User: The target is a virion structural protein from Enterobacterales.

Target sequence: MSSAPFDINLVVERLRAIDPQPFSQVGTIVEYGKVTDLSGFAMPGAYVLMGPERGTPGNGSRAQVAEAVIGVAISVRNYGQGAEGLTHQVNPLISTVREHLIGWVPNKFCTTGIQWVKGDVLDYDAGTLVWMDVFMVNHVIGGMRCKK

Starting nanobody, numbered sequentially along the chain: QVQLVETGGGLVQPGGSLRLSCTASGFTFSIAYMRWVRQAPGKGLEWLSGIFARGGATTYADSVKGRFTISRDNAKNTLYLQMNSLQPDDTAVYFCAARSVESILEYPEDDDYGYWGQGTQVTVSS

Structure prediction before any mutation:
């Protein structure tokens, strides 16, 4: 049993393992945060972002479920085809990410598979669209036993 | 801690202009989608305008298109709304709202996806 926060590297490695690989980069908040304008994103890119965790207070059990929130940002380039062209380019990538994550149980401490929550456009200009999907996963954490 | 603080509201005559400001802290403003929303007395919330972060694309409700201009200064973490040709029907509390990576992940089940300010009163009357 691990009591650490959910390990988003499991998600990064899942996406990096897609064959054939649809993304020129799979990164995290570090790579996502370095980009100062839209032309700086990898095309197409995927970026796994860690959100907060929440627990439900238990009834004295040494095991507790934590709910982790995960974002996946997807960047695509528009080559002058307008908004309709960007939608056609991003939708297959969104589908691929969802197909590889929804229902996938990342490790033995996860009580359910990853579930999709919502998605929307994060950022947009004439040449680039950034989409973000939000996922949730439940995993078990535990307290140390009292020694007697 | 997230803060959005609106300023620049007040009383103005019909046909007049105001510029609203919203100063942000506690989230990554430079990559957030920012919005202006208003609530007239006894009415629901009305979305007015939005501006994307890095790309800077802007959108406007038909009711304000051509009269209102949204802009942002990422260096100052400040959102602006220039309001021209104000009419009595523009009287409302005006709110600044943010949709950021942080807010989306913090409130995954919230349809609004957002942080909100306290609002500033704009009154248009003779």
């Amino acid at each position: 049993m691990s009591s650490a926060p959910f390990d988003i590297n499991l998600v990064v490695e899942r996406l990096r393992a897609i064959d054939p690989q649809p993304f020129s980069q799979v990164g995290t908040i570090v790579e996502y945060g370095k980009v100062t304008d839209l032309s700086g994103f990898a095309m197409p890119g995927a970026y796994v972002l860690m959100g907060p965790e929440r627990g439900t207070p238990g009834n004295g059990s040494r095991a507790q479920v934590a709910e982790a929130v995960i974002g996946v940002a997807i960047s695509v380039r528009n080559y002058g085809q307008g908004a309709e062209g960007l939608t056609h380019q991003v939708n297959p990538l969104i589908s691929t990410v969802r197909e590889h994550l929804i229902g996938w149980v990342p490790n033995k401490f996860c009580t359910t598979g990853i579930q999709w929550v919502k998605g929307d456009v994060l950022d947009y200009d004439a040449g680039t669209l950034v989409w973000m999907d939000v996922f949730m996963v439940n995993h078990v954490i535990g307290g140390m036993r009292c020694k007697k | 801690q997230v803060q959005l603080v609106e300023t620049g509201g007040g009383l103005v005559q019909p046909g007049g202009s105001l510029r609203l400001s919203c100063t942000a802290s506690g989230f990554t403003f430079s990559i957030a989608y920012m919005r202006w929303v208003r609530q007239a007395p006894g009415k629901g919330l009305e979305w007015l305008s939005g501006i994307f972060a890095r790309g800077g694309a802007t959108t406007y409700a038909d009711s304000v298109k051509g009269r209102f201009t949204i802009s942002r200064d990422n260096a100052k973490n400040t959102l602006y709304l220039q309001m021209n040709s104000l009419q009595p029907d523009d009287t409302a509390v005006y709110f600044c709202a943010a949709r950021s990576v942080e807010s989306i992940l913090e409130y995954p089940e919230d349809d609004d996806y957002g942080y909100w300010g306290q609002g500033t009163q704009v009154t248009v009357s003779s």

Model: All structures and binding changes discussed here are computational predictions, not experimental observations.

User: The first trial makes R54Y and R99Y in the binder. What happens?

Model: The binder's R54, in CDR2, forms a salt bridge with target D123 and contacts Y32, V35, D37, L38 and F41. Its R99, in CDR3, pairs with target D120 and hydrogen-bonds to the V121 backbone. Predicted binding is greatly reduced, and the starting design remains the parent. No reliable complex emerges, though losing charged partners for the target's aspartates is a plausible cause.

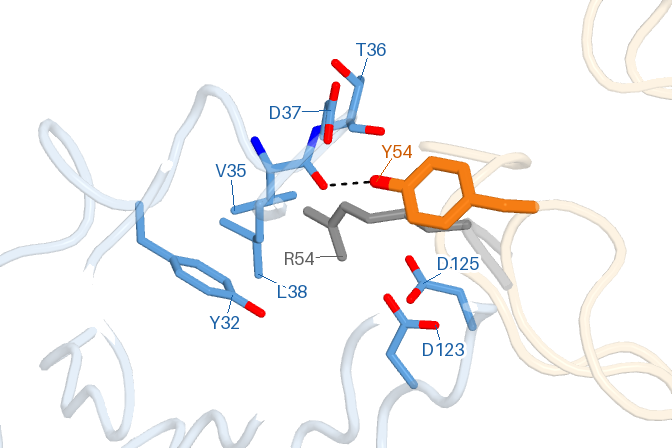
R54Y near target Y32, D37 and D123, with the old side chain gray, the new one orange and target residues blue. Here and below, any dashes link polar atoms that lie close in one sampled model; the text counts only contacts that most of the models share.

User: What about A53R with E109F?

Model: Binder A53 only grazes target D123, and E109 grazes target M136. Predicted binding is essentially unchanged, so neither mutation is kept. R53 gains a salt bridge to target D123 and hydrogen bonds to T36, while F109 rests on target V117 and M136. However, binder R54 loses target Y32 and V35, which may offset those gains.

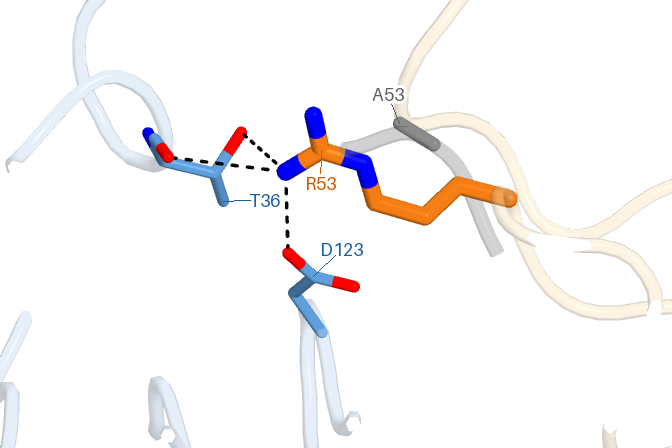
A53R beside target T36 and D123.

User: How do I31N and F52Y fare?

Model: I31, in CDR1, lies against target Y32, and F52, in CDR2, covers target V121, L122 and D123. The variant outperforms the parent in silico and replaces it. N31 only brushes the target, while Y52 lies along its strand at L122, D123 and Y124. More polar side chains may suit these spots, but their effects cannot be separated.

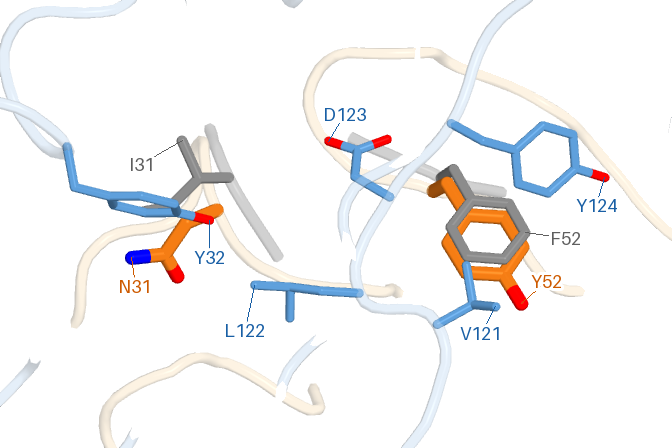
F52Y and I31N with target Y32 and V121 through Y124.

User: And R54S with E109Q?

Model: Binder R54 contacts target V35, D37, L38 and F41, and its backbone bonds to D123. E109 touches target M136, close to the similarly charged E67. The result is about level by the score, and the parent stays. S54 hydrogen-bonds to target D123 and touches D125, while Q109 keeps the M136 contact without the charge. These changes may compensate for the arginine's lost reach.

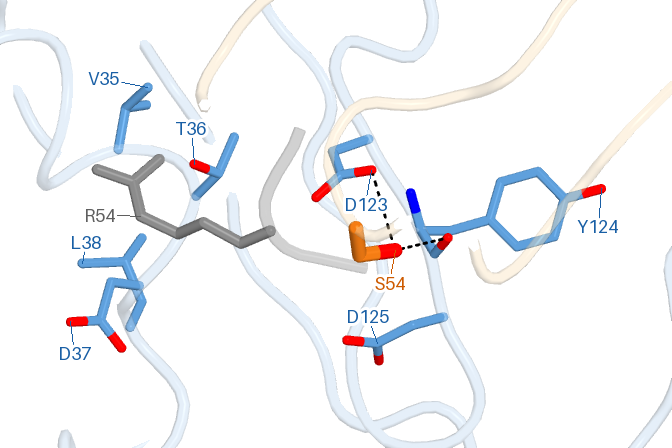
R54S among target V35, D37, L38, D123 and D125.

User: What do R99K and P108G do?

Model: R99 pairs with target D120, and P108, further along CDR3, sits on target V69 and M136. Together they are predicted to impair binding and are dropped. K99 keeps the salt bridge, but G108 merely skims target K118, and binder I104 and L105 lose hydrophobic contacts. Exchanging rigid proline for flexible glycine may loosen the loop, although the lysine could also contribute.

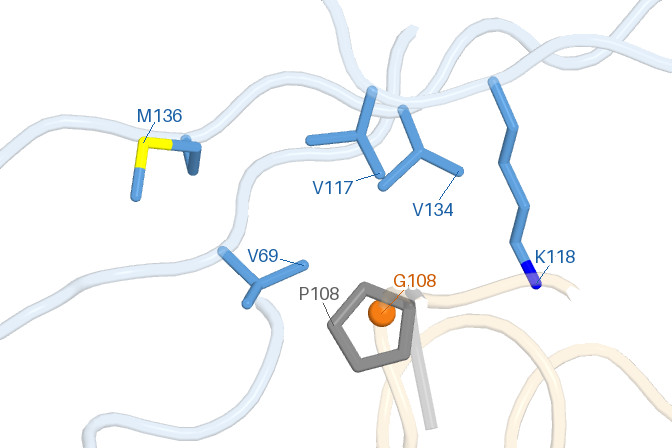
P108G with target V69, K118 and M136.

User: What comes of Y52M and I104E?

Model: Y52 lines target L122 through Y124, and I104, in CDR3, touches target M132. This variant is far inferior by the score and is set aside. It has no dependable modelled pose. Placing a carboxylate by a hydrophobic patch is probably costly, as may be removing the ring at binder position 52.

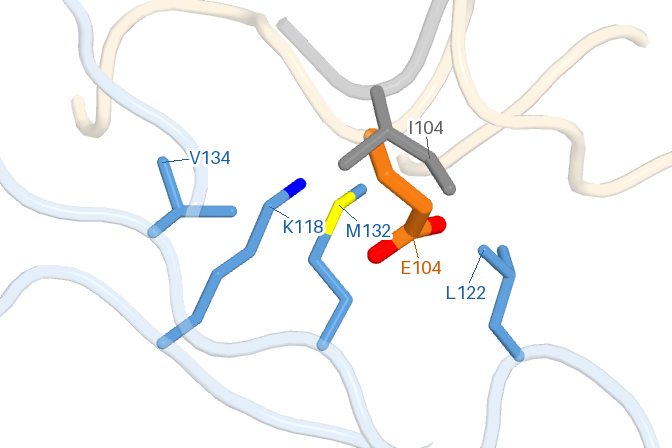
I104E near target K118, L122, M132 and V134.

User: Suppose the mutations are N31I and G114D?

Model: N31 lightly touches target Y32 and L122, while G114, in CDR3, makes no lasting contact. The pair underperforms in silico, leaving the parent in place. I31 regains its packing against target Y32, D114 makes no steady contact, and binder V101 loses target L122. Other contacts are gained, so the interface does not clearly explain the decline.

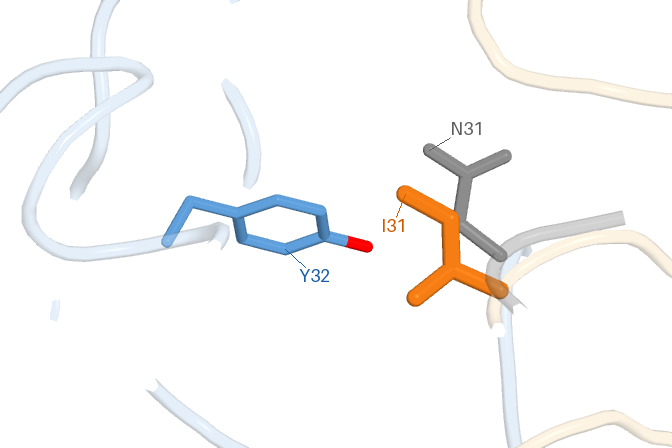
N31I next to target Y32.

User: How about L105M with Y107W?

Model: L105 nestles among target G51, V69, M132 and V134, and the backbone of Y107 bonds to target K118. Predicted binding is sharply reduced, and both mutations are discarded. The binder cannot be placed with confidence. One possibility is that the longer methionine or bulkier tryptophan fits poorly against these strands.

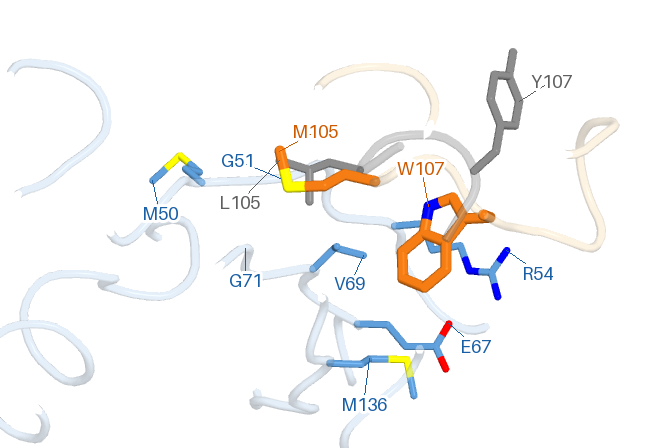
L105M and Y107W with target G51, R54, E67, V69 and M136.

User: What is the effect of I104Y and E106R?

Model: I104 contacts target M132, while E106 just reaches target P52. The mutations are predicted to improve binding, giving a new parent. Y104 spreads across target K118, D120, M132 and V134 and hydrogen-bonds to the D120 and M132 backbones. R106 makes only glancing contacts, while binder Y107 now engages target P52 and R54. Tyrosine's combination of a broad ring and a hydroxyl offers a likely explanation, though R106 may share the credit.

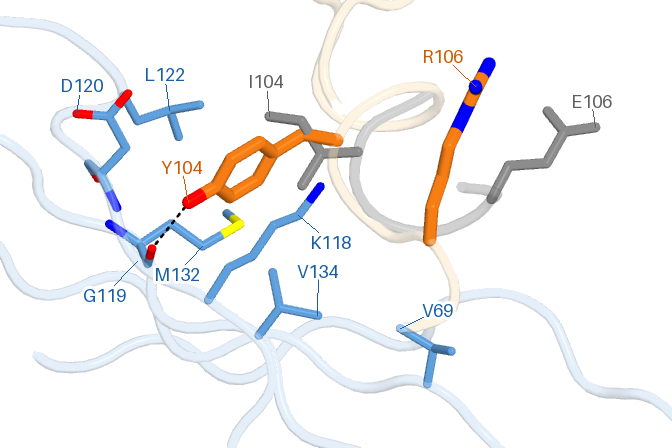
I104Y and E106R with target V69, K118, D120, M132 and V134.

User: Where do A57Y and S100T lead?

Model: A57, in CDR2, touches target Y124, and S100, in CDR3, has no stable target contact. The variant is superior by the score, and both mutations carry forward. Y57 lies against target Y124 and D125, and binder R54 shifts onto target T36, D123 and D125. The ring may help by covering more of the strand. T100 still lacks a steady contact, so any effect from it is presumably indirect.

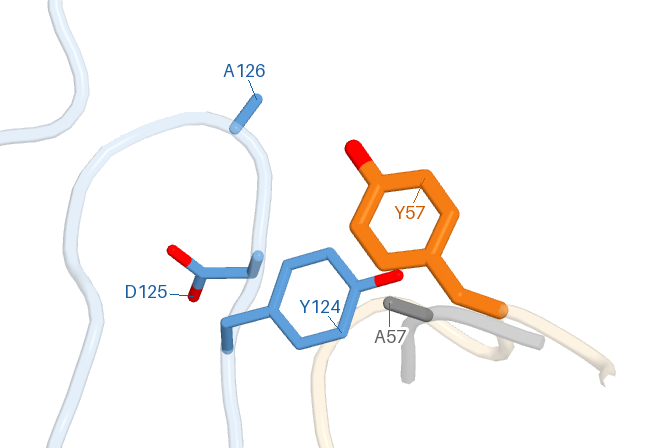
A57Y beside target Y124, D125 and A126.

User: What happens with Y107L and E109D?

Model: Y107 rests on target P52, R54, V69 and M136 and hydrogen-bonds to the target backbone at E53, R54 and E67. E109 forms a salt bridge with the target's R54. Predicted binding is reduced, so the parent stands. L107 retains only target V69, and D109 has no steady partner. Leucine's side chain cannot hydrogen-bond, and aspartate may be too short for the bridge.

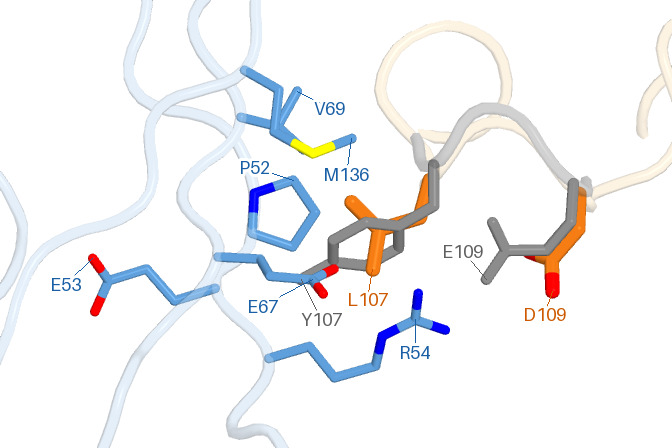
Y107L and E109D with target P52, R54, E67, V69 and M136.

User: And Y57M together with R106I?

Model: Y57 covers target Y124 and D125, while R106 brushes target V69 and V134. This combination is inferior by the score and is not retained. M57 touches the same residues as the tyrosine, and I106 remains peripheral, but binder R54 and Y107 lose packing on target D125 and M136, respectively. A flat ring may fit position 57 better, or position 106 may prefer a polar residue.

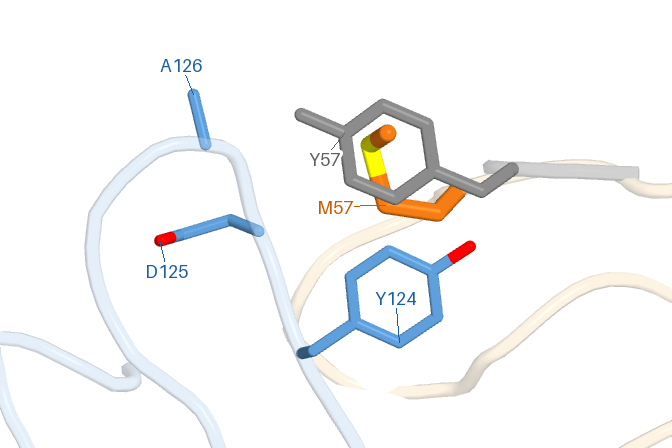
Y57M against target Y124, D125 and A126.

User: How does the binder respond to Y104H and L105Q?

Model: Y104 spans target K118, D120, L122, M132 and V134, and L105 contacts target Y32, G51, V69 and V134. The variant underperforms heavily in silico, and the parent is kept. H104 holds only target M132 and V134, while Q105 skims its surroundings without settling on them. This largely nonpolar surface probably favors more hydrophobic side chains.

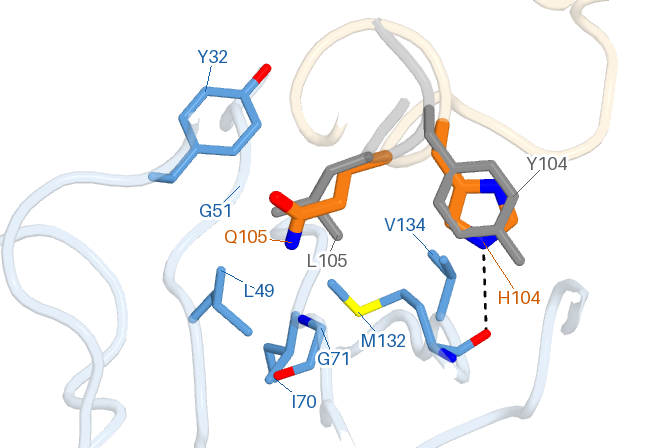
Y104H and L105Q among target Y32, L49, G51, M132 and V134.

User: What about Y57A and Y104I?

Model: Y57 sits on target Y124 and D125, and Y104 bridges the target strands carrying D120 and M132. Restoring these starting residues is predicted to impair binding severely, so the tyrosines stay. A57 touches only target Y124, and I104 keeps just a backbone hydrogen bond to target K118. Lost ring packing and hydroxyl bonding probably account for the drop.

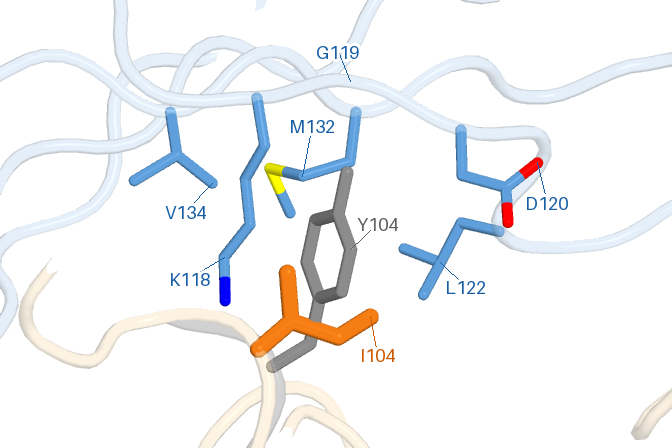
Y104I with target K118, D120, L122, M132 and V134.

User: What do the predictions say about Y52W and P108L?

Model: Y52 runs along target V121 through Y124, and P108 touches target V117 and M136. By the score, the variant is far inferior and is not adopted. W52 contacts the same stretch, L108 trades target M136 for V69, and binder R54 loses hydrogen bonds to target T36 and D123. Tryptophan's bulk may displace CDR2, and losing proline may reshape CDR3.

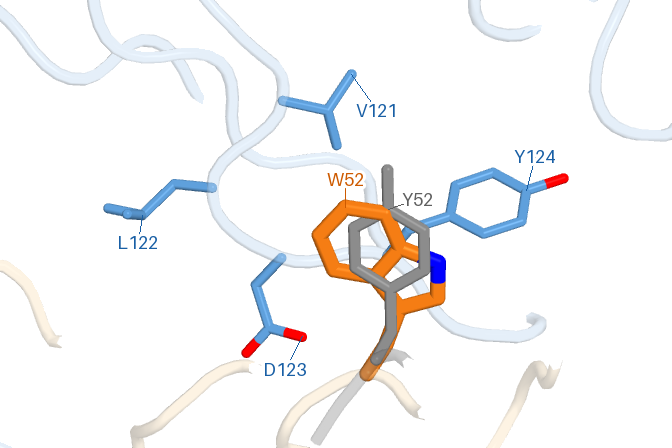
Y52W along target V121, L122, D123 and Y124.

User: How do Y52E and E102W compare with the parent?

Model: Y52 again covers target V121 through Y124, while E102, in CDR3, leans on target Y32. Predicted binding is reduced, and neither is carried forward. E52 touches and hydrogen-bonds to target Y124 alone, and W102 contacts target I29 instead of Y32. Glutamate probably makes a poor substitute for a ring beside this acidic strand, though W102 could also matter.

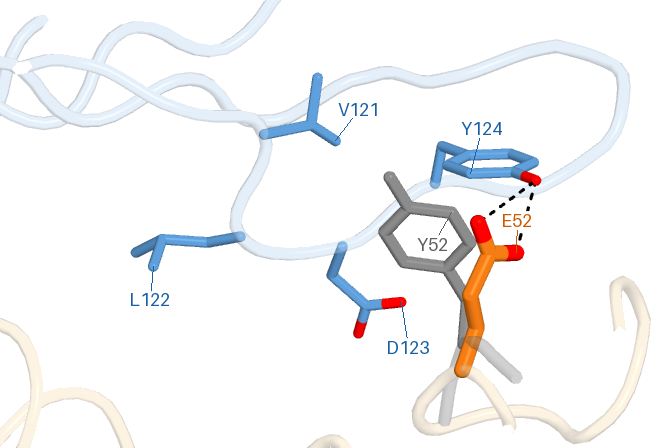
Y52E near target V121, L122, D123 and Y124.

User: What if Y57G accompanies Y104I?

Model: Y57 contacts target Y124 and D125, and Y104 covers the patch around target D120 and M132. The pair underperforms by a wide margin in silico, so the parent holds. G57 hardly reaches target Y124, and I104 is left with its backbone bond to target K118. As in the alanine trial, the likely cost is reduced contact in both loops.

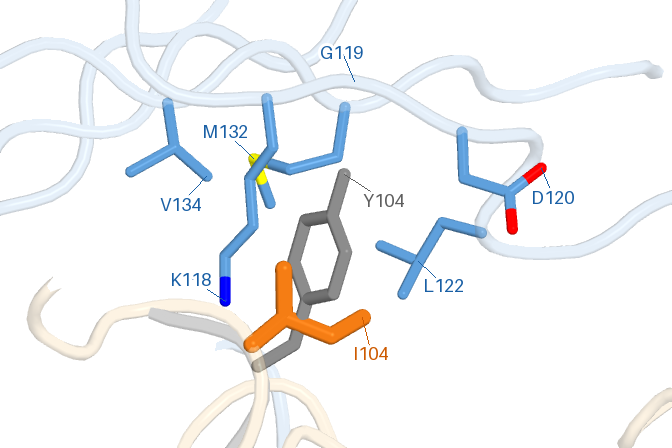
Y104I facing target K118, G119, D120, M132 and V134.

User: What results from G55Y and Y107R?

Model: G55, in CDR2, bonds backbone to backbone with target Y124. Y107 contacts target P52, E53, R54, E67, V69 and M136. Predicted binding is greatly reduced, and the parent remains. Y55 touches target D125 and T128 but lacks the backbone bond. R107 gains a salt bridge to target E67, yet sits near the target's positive R54. Repulsion, lost ring packing and a distorted CDR2 could each contribute.

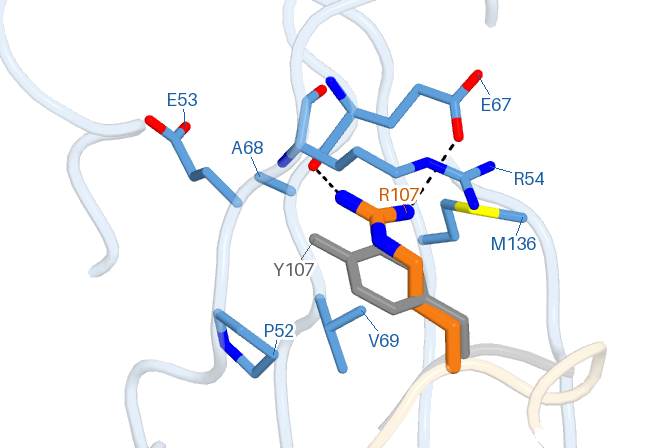
Y107R among target P52, R54, E67, V69 and M136.

User: Which design ranks best overall?

Model: It is the variant carrying I31N, F52Y, A57Y, S100T, I104Y and E106R, which far outperforms the start in silico and has a confidently modelled interface.

Its sequence: QVQLVETGGGLVQPGGSLRLSCTASGFTFSNAYMRWVRQAPGKGLEWLSGIYARGGYTTYADSVKGRFTISRDNAKNTLYLQMNSLQPDDTAVYFCAARTVESYLRYPEDDDYGYWGQGTQVTVSS

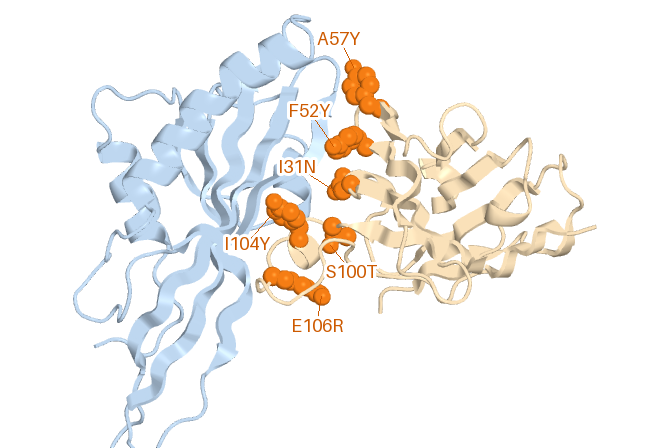
The whole final complex, with the target pale blue, the binder pale orange and side chains that differ from the start as orange spheres.

User: What does this target want from a binder?

Model: The predictions favor tyrosines that lie across the target's strands, supported by hydrophobic packing and salt bridges. Because the mutations come in pairs, preferences at single positions are inferences.

In CDR3, Y104 and Y107 combine ring packing with hydrogen bonds to the target backbone. L105 and P108 supply nonpolar contact around target V69, V134 and M136. Binder R99, E109 and D112 meet opposite charges at target D120, R54 and K118, respectively.

In CDR2, the favored arrangement places Y52 and Y57 along target V121 through D125, with binder A53 and G55 bonding through their backbones. Binder R54 pairs with target D125, although a variant with serine there scores about level with its parent.

The predictions disfavor variants that put acidic residues at binder positions 52 or 104, shrink the side chains at 57 or 104, or replace G55, L105, Y107 or P108. Extra bulk is no general remedy either, as variants with tryptophan at 52 or 107 have much weaker predicted binding.